Designing a minibinder against a DUF4258 domain-containing protein

How can a helical protein cover a surface that mixes oily side chains with charged ones? This site on a DUF4258 domain-containing protein from the Terrabacteria group presents leucines and isoleucines among threonines, histidines, lysine and several arginines. Burying nonpolar groups is generally favorable, but polar groups that lose their water need new partners in exchange.

Target sequence: MQFRYSRHSLERQVLRELPPGMAEVVFSQADNHYYDSLTRALVAVKRMLFQGVERDVALTYLWNVEQEIICITIHPLKDGQKERRVQNERWTPYESESAL

Starting binder, 86 residues long: SDLERVREAEAILKKGFAERDETVEKNPKNKKIKALGEKIAKLEIKLEAILEKGKKGISEELEIEYQIAATGFFNLLEDAQFEAAQ

Modelled complex:
């Protein structure tokens, strides 16, 4: 599995002072993967310690034809944000192939 | 069916923008929300033109550009709607 980063995702990682490899951890250890019906991109979410606080961390990503993961953006979610997006069906379950 | 998906997304964006215009206008980030919406609309026109001409596939670069703008737009619009409901 190969990861590529958009320029936008790299800029956010620097601005948020994210540890190296956090996007790969969120993808591979996600509690859930979702399809976002509004953006038509995929989202991996993992509950994890983020700067001393337990947060849902979301990675927005795409698959390309070469089976690479293209990271669009990564950020912690606000309280209740995951639950609201699931409840209103903006985010629906998506089965990742990471379980091979 | 790709043309239908693009047209559905365009319709959703236009409807959402129109139905939430007052909420957007009152939000401190209204200019950014509007700019992203315009960028998405322009990108969707490019996507629709490619699909109507029967060209295969949407370029990866165009799809990435769309996803960056769409993610920003919908997240900011959702934030604005949530703040207005508080």
């Amino acid at each position: 599995m190969q990861f590529r980063y958009s320029r936008h995702s790299l800029e956010r990682q620097v601005l948020r002072e994210l540890p190296p490899g956090m996007a790969e951890v969120v993808f591979s250890q996600a509690d859930n993967h979702y399809y976002d019906s509004l953006t038509r991109a995929l989202v991996a979410v993992k509950r994890m310690l983020f700067q001393g606080v337990e947060r849902d961390v979301a990675l927005t990503y795409l698959w390309n034809v070469e089976q690479e993961i293209i990271c669009i953006t990564i950020h912690p979610l606000k309280d209740g944000q995951k639950e609201r997006r699931v409840q209103n069906e903006r985010w629906t379950p998506y089965e990742s192939e990471s379980a091979l | 069916s790709d043309l239908e998906r693009v047209r559905e997304a365009e319709a959703i964006l236009k409807k959402g923008f129109a139905e939430r215009d007052e909420t957007v206008e009152k939000n401190p980030k209204n200019k950014k929300i509007k700019a992203l919406g315009e960028k998405i609309a322009k990108l969707e026109i490019k996507l629709e033109a490619i699909l109507e001409k029967g060209k295969k596939g949407i370029s990866e670069e165009l799809e990435i550009e769309y996803q960056i703008a769409a993610t920003g737009f919908f997240n900011l619009l959702e934030d604005a709607q949530f703040e207005a409901a508080q």

All structures and binding effects described here are computed, and none has been tested by experiment. Each trial applies one or more mutations to the parent, meaning the best design so far, and is compared with that parent.

Trial 1. What does T71→N do in the binder's third helix? Result: Predicted binding is stronger, and the variant becomes the parent. The binder's T71 only grazes target residues T39, T60 and T73, whereas N71 forms a hydrogen bond with T60. Asparagine carries its polar group farther from the backbone than threonine does, which may help it reach a partner in this hydroxyl-rich patch.

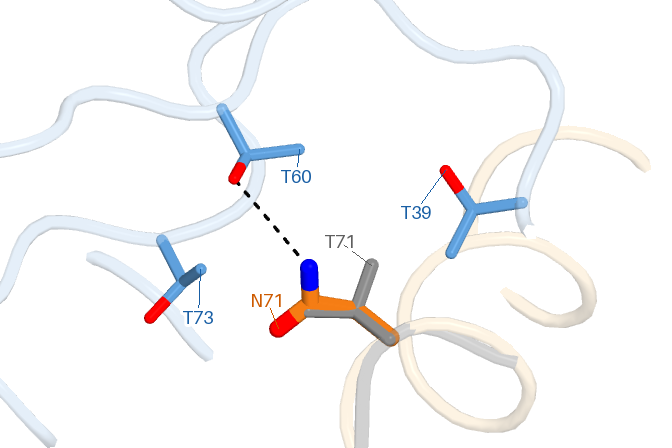
Binder mutation T71→N, with the old side chain in gray, the new one in orange and target residues T39, T60 and T73 in blue. The close-ups each come from a single predicted structure, whose polar contacts are dashed; the text follows the consensus of the predictions, so the two can differ.

Trial 2. How does the complex respond to E78→N, farther along the same helix? Result: The modelled interaction gets much weaker, so the parent stays. The binder's E78 lies against target R85 and forms salt bridges with R85 and R90. Asparagine is shorter and uncharged, a plausible disadvantage opposite these arginines. The variant cannot be placed reliably on the target, however, so the contacts of N78 are unknown.

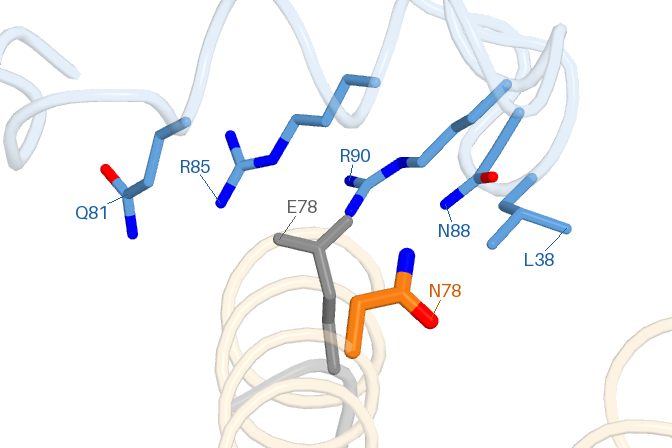
Binder mutation E78→N with target residues L38, Q81, R85, N88 and R90.

Trial 3. What follows from E48→R/D79→E, in the binder's second and third helices? Result: The pair is predicted to stabilize the complex, and both mutations are carried forward. Binder position 48 has no lasting contact with the target before or after, while position 79 keeps its salt bridge to target K78. The extra methylene of glutamate might give that bridge a more comfortable geometry, and the charge reversal at 48 might act within the binder. Neither mutation is tested alone, so the gain belongs to the pair.

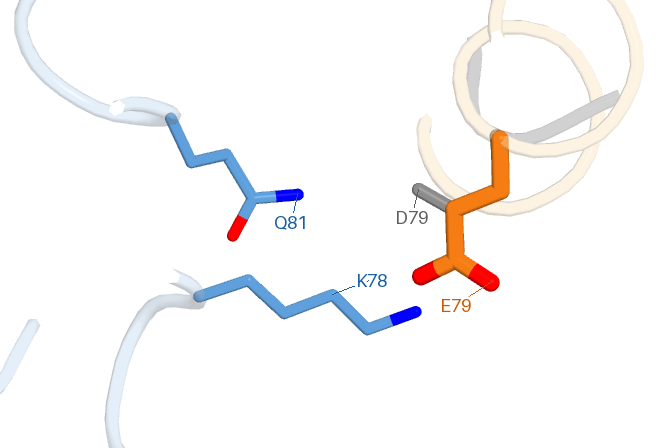
Binder mutation D79→E with target residues K78 and Q81.

Trial 4. Does E22→Q, in the binder's first helix, make a difference? Result: Predicted binding is weaker, and E22 is retained. Neither the glutamate nor the glutamine engages the target consistently, so the contacts do not explain the loss. The mutation removes a negative charge with little change in shape, which could alter the binder's internal electrostatics.

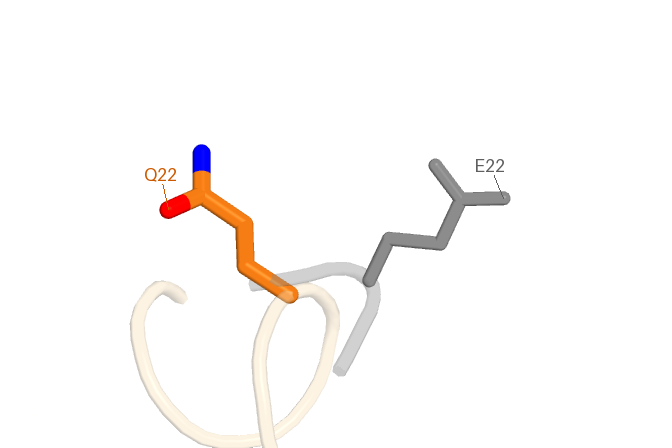
Binder mutation E22→Q, with no target residue near enough to be drawn.

Trial 5. What happens with E8→S, earlier in the first helix? Result: It is predicted to destabilize the complex greatly and is not kept. The binder's E8 forms a salt bridge with target R40, which serine replaces with a hydrogen bond. Binder R5 loses a backbone hydrogen bond to R40, although its positive charge also ceases to sit near that arginine, and binder A70 loses contact with target T39. A small, neutral side chain may engage too little of the long arginine to hold this part of the interface in place.

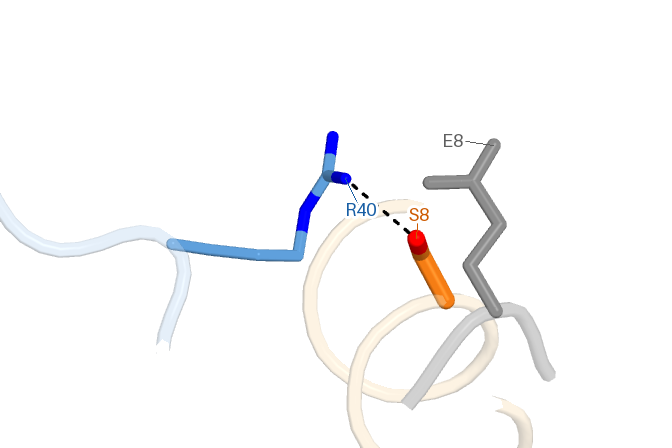
Binder mutation E8→S with target residue R40.

Trial 6. What is the effect of T23→I, also in the first helix? Result: The modelled interaction gets stronger, making this the new parent. Binder residue 23 has no persistent target contact in either form. Elsewhere, binder A70 no longer rests on target T39, and target R90 loses its hydrogen bond from binder N75 and its salt bridge with binder E78. These losses do not account for a gain. Isoleucine is more hydrophobic than threonine and better suited to a helix, so an effect on the binder's own fold is one possibility.

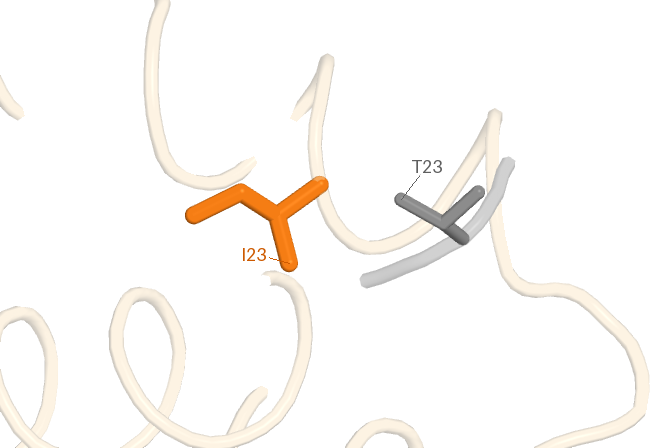
Binder mutation T23→I, with the old binder laid onto the new pose and no target residue close enough to be drawn.

Trial 7. How does Q67→R/N71→S fare in the middle of the third helix? Result: Predicted binding is about the same, and the parent stands. Like glutamine, the binder's R67 hydrogen-bonds to the backbone of target T39 and lies against L62 and I72. It also bonds to the backbone of target R40, but brings a positive charge close to that arginine. Binder A70 regains target T39, while binder E63 leaves target L62, so gains and losses may cancel. Binder S71 only brushes the target's threonines, but so does N71 in this parent, which suggests that its earlier hydrogen bond is not a fixed feature.

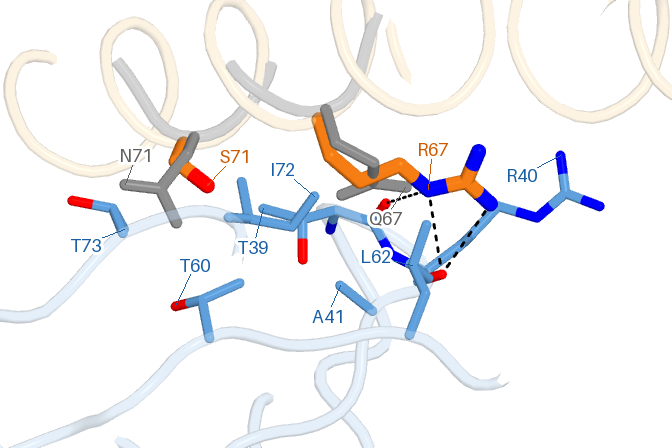
Binder mutations Q67→R/N71→S with target residues T39, R40, A41, T60, L62, I72 and T73.

Trial 8. What comes of E8→Y/E63→M, in the first and third helices? Result: The modelled interaction is essentially unchanged, and neither mutation is adopted. The binder's Y8 rests against target R40 in place of the salt bridge, while M63 makes lighter contact with target L62 than E63 does. Aromatic rings often associate well with arginine, so broad contact may substitute for charge at position 8 in a way that serine cannot. The accompanying mutation makes that reading tentative.

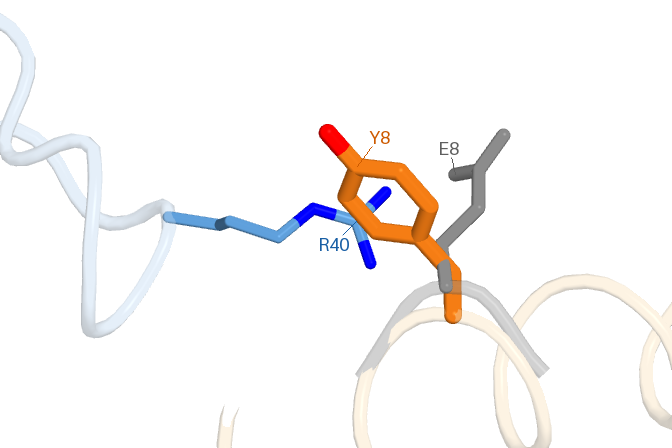
Binder mutation E8→Y with target residue R40.

Trial 9. What does Q67→W do in the third helix? Result: Predicted binding is far weaker, so Q67 stays. The binder's W67 still hydrogen-bonds to target T39 and contacts I72, but it leaves L62 and presses against T39, T60 and T73. Its neighbors shift as well: binder I64 gives up target I70 and picks up S6, binder E60 loses its hydrogen bond to target N64, and binder E63 loses target L62. The bulky, rigid indole appears to change how the helix sits on the target's strands.

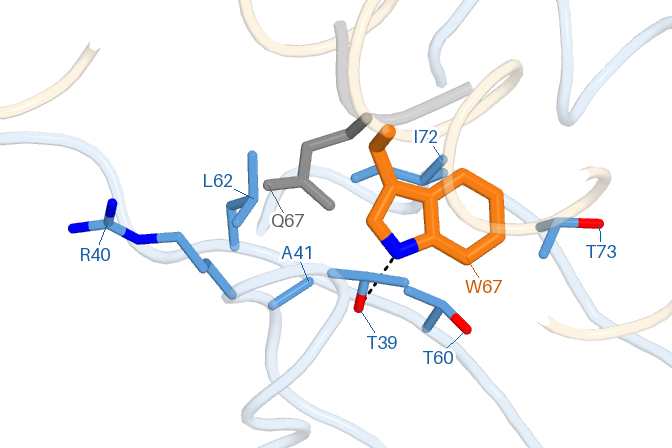
Binder mutation Q67→W with target residues T39, R40, A41, T60, L62, I72 and T73.

Trial 10. Does E60→Q, near the start of the third helix, change anything? Result: The predicted stability of the complex holds level, and the parent is kept. The binder's E60 forms a salt bridge with target R4, hydrogen-bonds to N64 and lies against I70. Glutamine keeps all these partners, meeting R4 through a hydrogen bond instead. Reach and hydrogen bonding therefore seem to matter more here than a full negative charge.

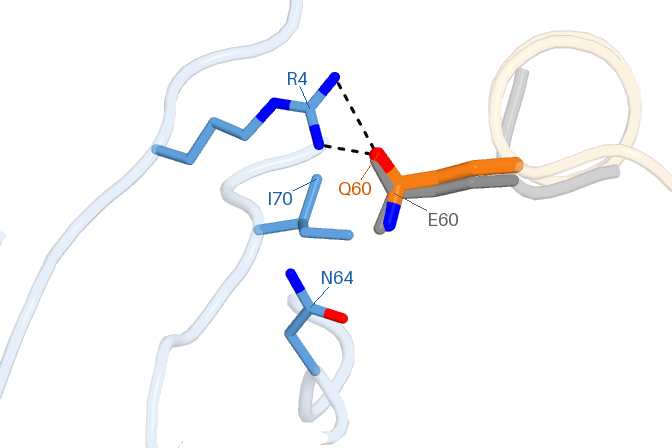
Binder mutation E60→Q with target residues R4, N64 and I70.

Trial 11. How does the complex respond to E8→Q/E79→L, in the first and third helices? Result: Together they are predicted to destabilize it severely, and both are discarded. In the parent, binder E8 pairs with target R40 and binder E79 with target K78. Neither replacement can form a salt bridge, and leucine offers the lysine no polar side-chain partner at all. Lost charge pairing is a reasonable explanation, but the variant has no dependable bound structure, and the damage cannot be assigned to either mutation alone.

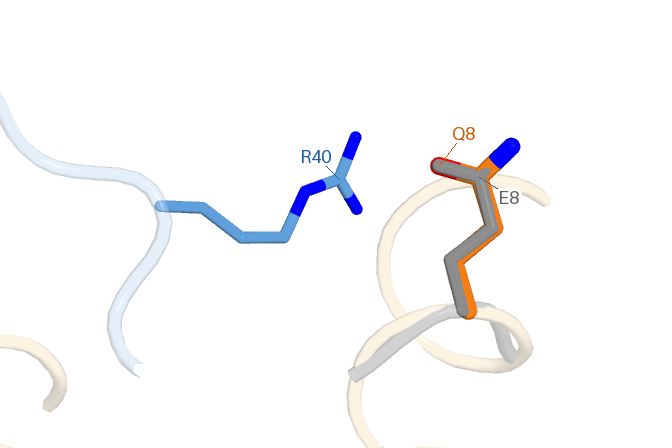
Binder mutation E8→Q with target residue R40, the variant laid onto the earlier design's pose.

Trial 12. What happens with Q67→Y in the third helix? Result: Predicted binding stays about where it is, and the parent remains. The binder's Y67 gives up the hydrogen bond to the target backbone but lies across target T39, R40, A41, L62 and I72. Binder N75 and E78 recover their links to target R90, while binder E60 loses target N64 and I70, and binder E63 loses L62. An aromatic ring can evidently fit here. Unlike tryptophan, tyrosine stays on L62 and leaves binder I64 on target I70, which may explain their different outcomes.

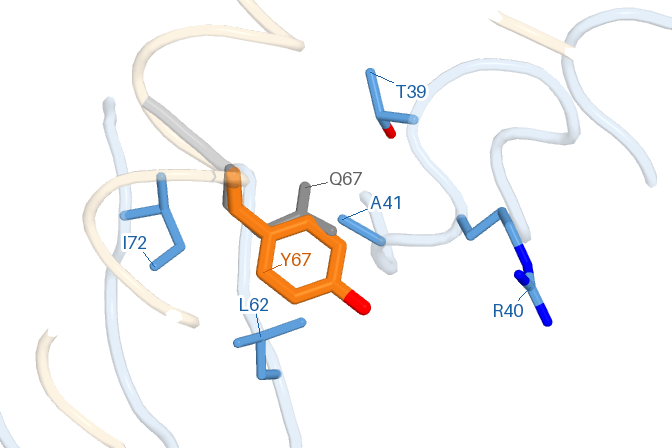
Binder mutation Q67→Y with target residues T39, R40, A41, L62 and I72.

Trial 13. What is the effect of E63→Q, a helical turn earlier? Result: The modelled interaction is much the same, so E63 is retained. Both binder side chains lie against target L62. Leucine offers no charge to pair with, and this contact probably relies on the length and shape that glutamate and glutamine share.

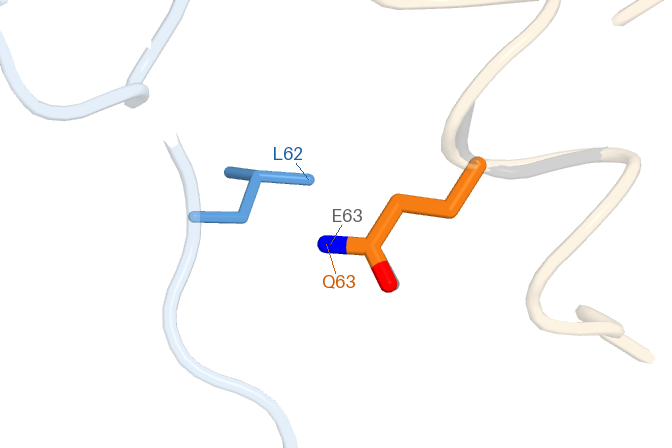
Binder mutation E63→Q with target residue L62.

Trial 14. How does I68→V/F74→H fare along the third helix? Result: No clear change in binding is predicted, and the pair is not carried forward. The binder's smaller V68 still meets target H8, and H74 takes over the contact that F74 makes with target L38. Binder N75 also regains its hydrogen bond to target R90. Histidine is more polar than phenylalanine, but its flat ring may cover the leucine in a similar way.

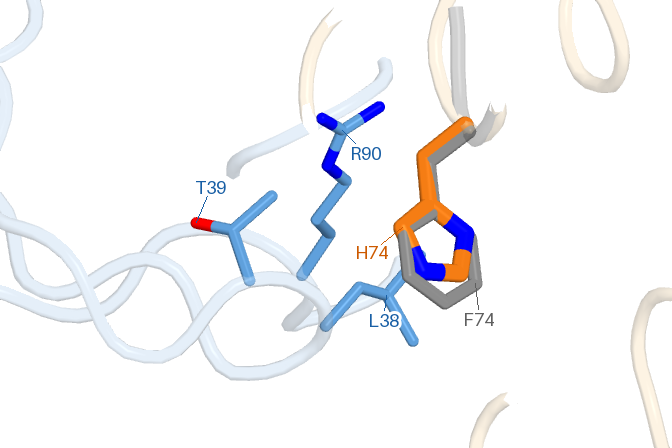
Binder mutation F74→H with target residues L38, T39 and R90.

Trial 15. What does I68→L do in the same helix? Result: The complex is predicted to be about as stable as before, leaving the parent in place. The binder's L68 keeps the contact with target H8 and also reaches I72, while binder N75 again hydrogen-bonds to target R90. The added contacts bring no evident benefit, perhaps because isoleucine already supplies enough nonpolar surface here.

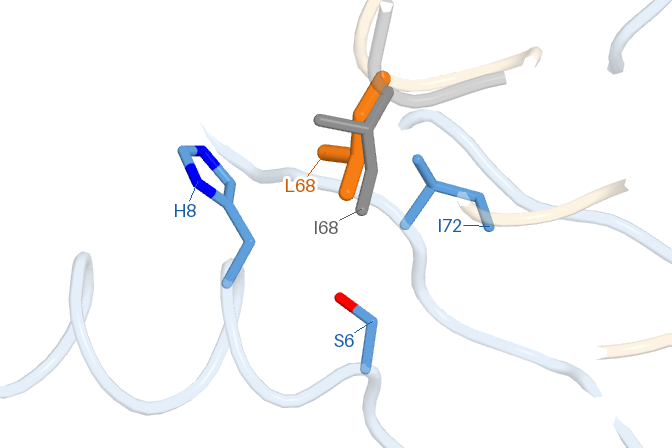
Binder mutation I68→L with target residues S6, H8 and I72.

Trial 16. What about I68→V on its own? Result: Predicted binding is practically unchanged, and I68 stays. Valine is one carbon smaller than isoleucine but still rests against target H8. Taken with the leucine variant, this suggests that binder position 68 accepts aliphatic side chains without demanding an exact shape.

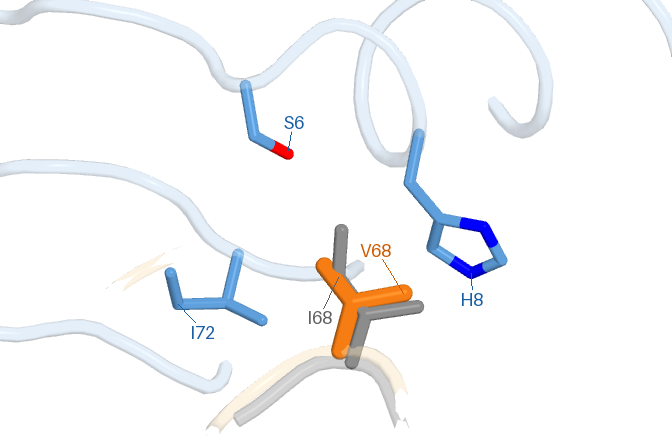
Binder mutation I68→V with target residues S6, H8 and I72.

Trial 17. What follows from F74→E in the third helix? Result: The modelled interaction gets far weaker, and F74 is kept. The binder's E74 still contacts target L38, adds T39 and R85, and forms a salt bridge with R90, but it also sits near the negative charge of target D36. Binder A70 and F73 gain contacts with target T39 and L38 respectively, while binder E79 loses its salt bridge to target K78. Repulsion, the lost bridge and the cost of placing a carboxylate against leucine probably outweigh the new contacts.

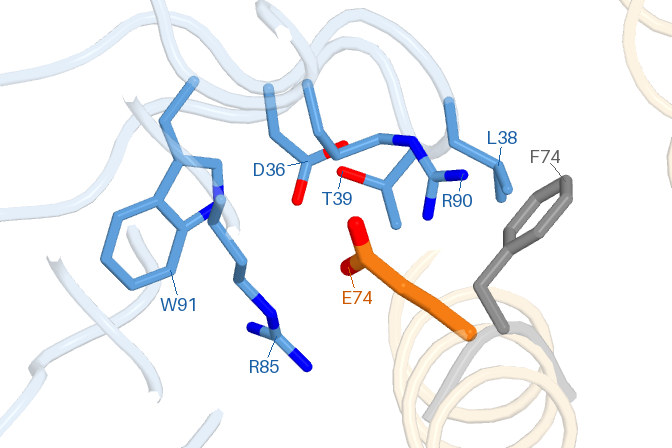
Binder mutation F74→E with target residues D36, L38, T39, R85, R90 and W91.

Which design comes out best? It is the parent established in trial 6, carrying T23→I/E48→R/T71→N/D79→E. Its predicted binding is far stronger than that of the starting design, and its interface is modelled with confidence.

Final sequence: SDLERVREAEAILKKGFAERDEIVEKNPKNKKIKALGEKIAKLEIKLRAILEKGKKGISEELEIEYQIAANGFFNLLEEAQFEAAQ

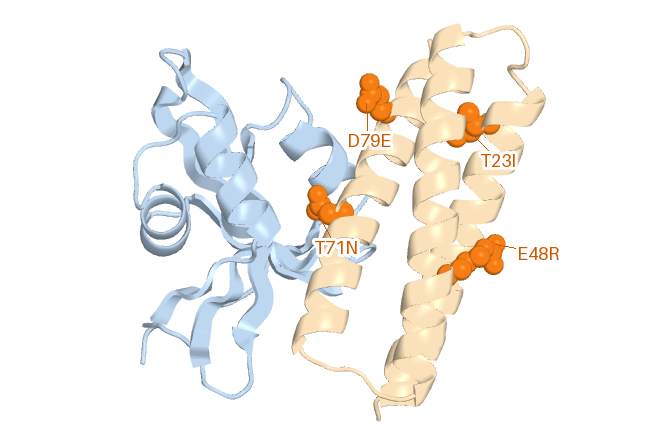
The whole final complex, with the target in pale blue, the binder in pale orange and the side chains that differ from the start as orange spheres.

What does this target want from a binder? The predictions favor a helix that covers its nonpolar patch, with binder I64 on target I70 and I72, Q67 on target L62 and I72, and F74 on target L38. Position 67 takes glutamine or tyrosine, and arginine in company with S71. Position 74 appears to suit a ring, and position 68 accepts isoleucine, leucine or valine against target H8. Binder positions 60 and 63 take either glutamate or glutamine, while asparagine is favored over threonine at 71.

Around that center, the predictions favor acidic side chains facing the target's basic ones: binder E78 with R85, E79 with K78, and E8 with R40, although tyrosine may also serve at 8. The first helix adds binder I12 against target L38 and R40. Binder E22 and I23 are preferred too, for reasons the contacts do not reveal. The changes to avoid, according to the models, are serine at binder position 8, tryptophan at 67, glutamate at 74, asparagine at 78, and the combination E8→Q/E79→L.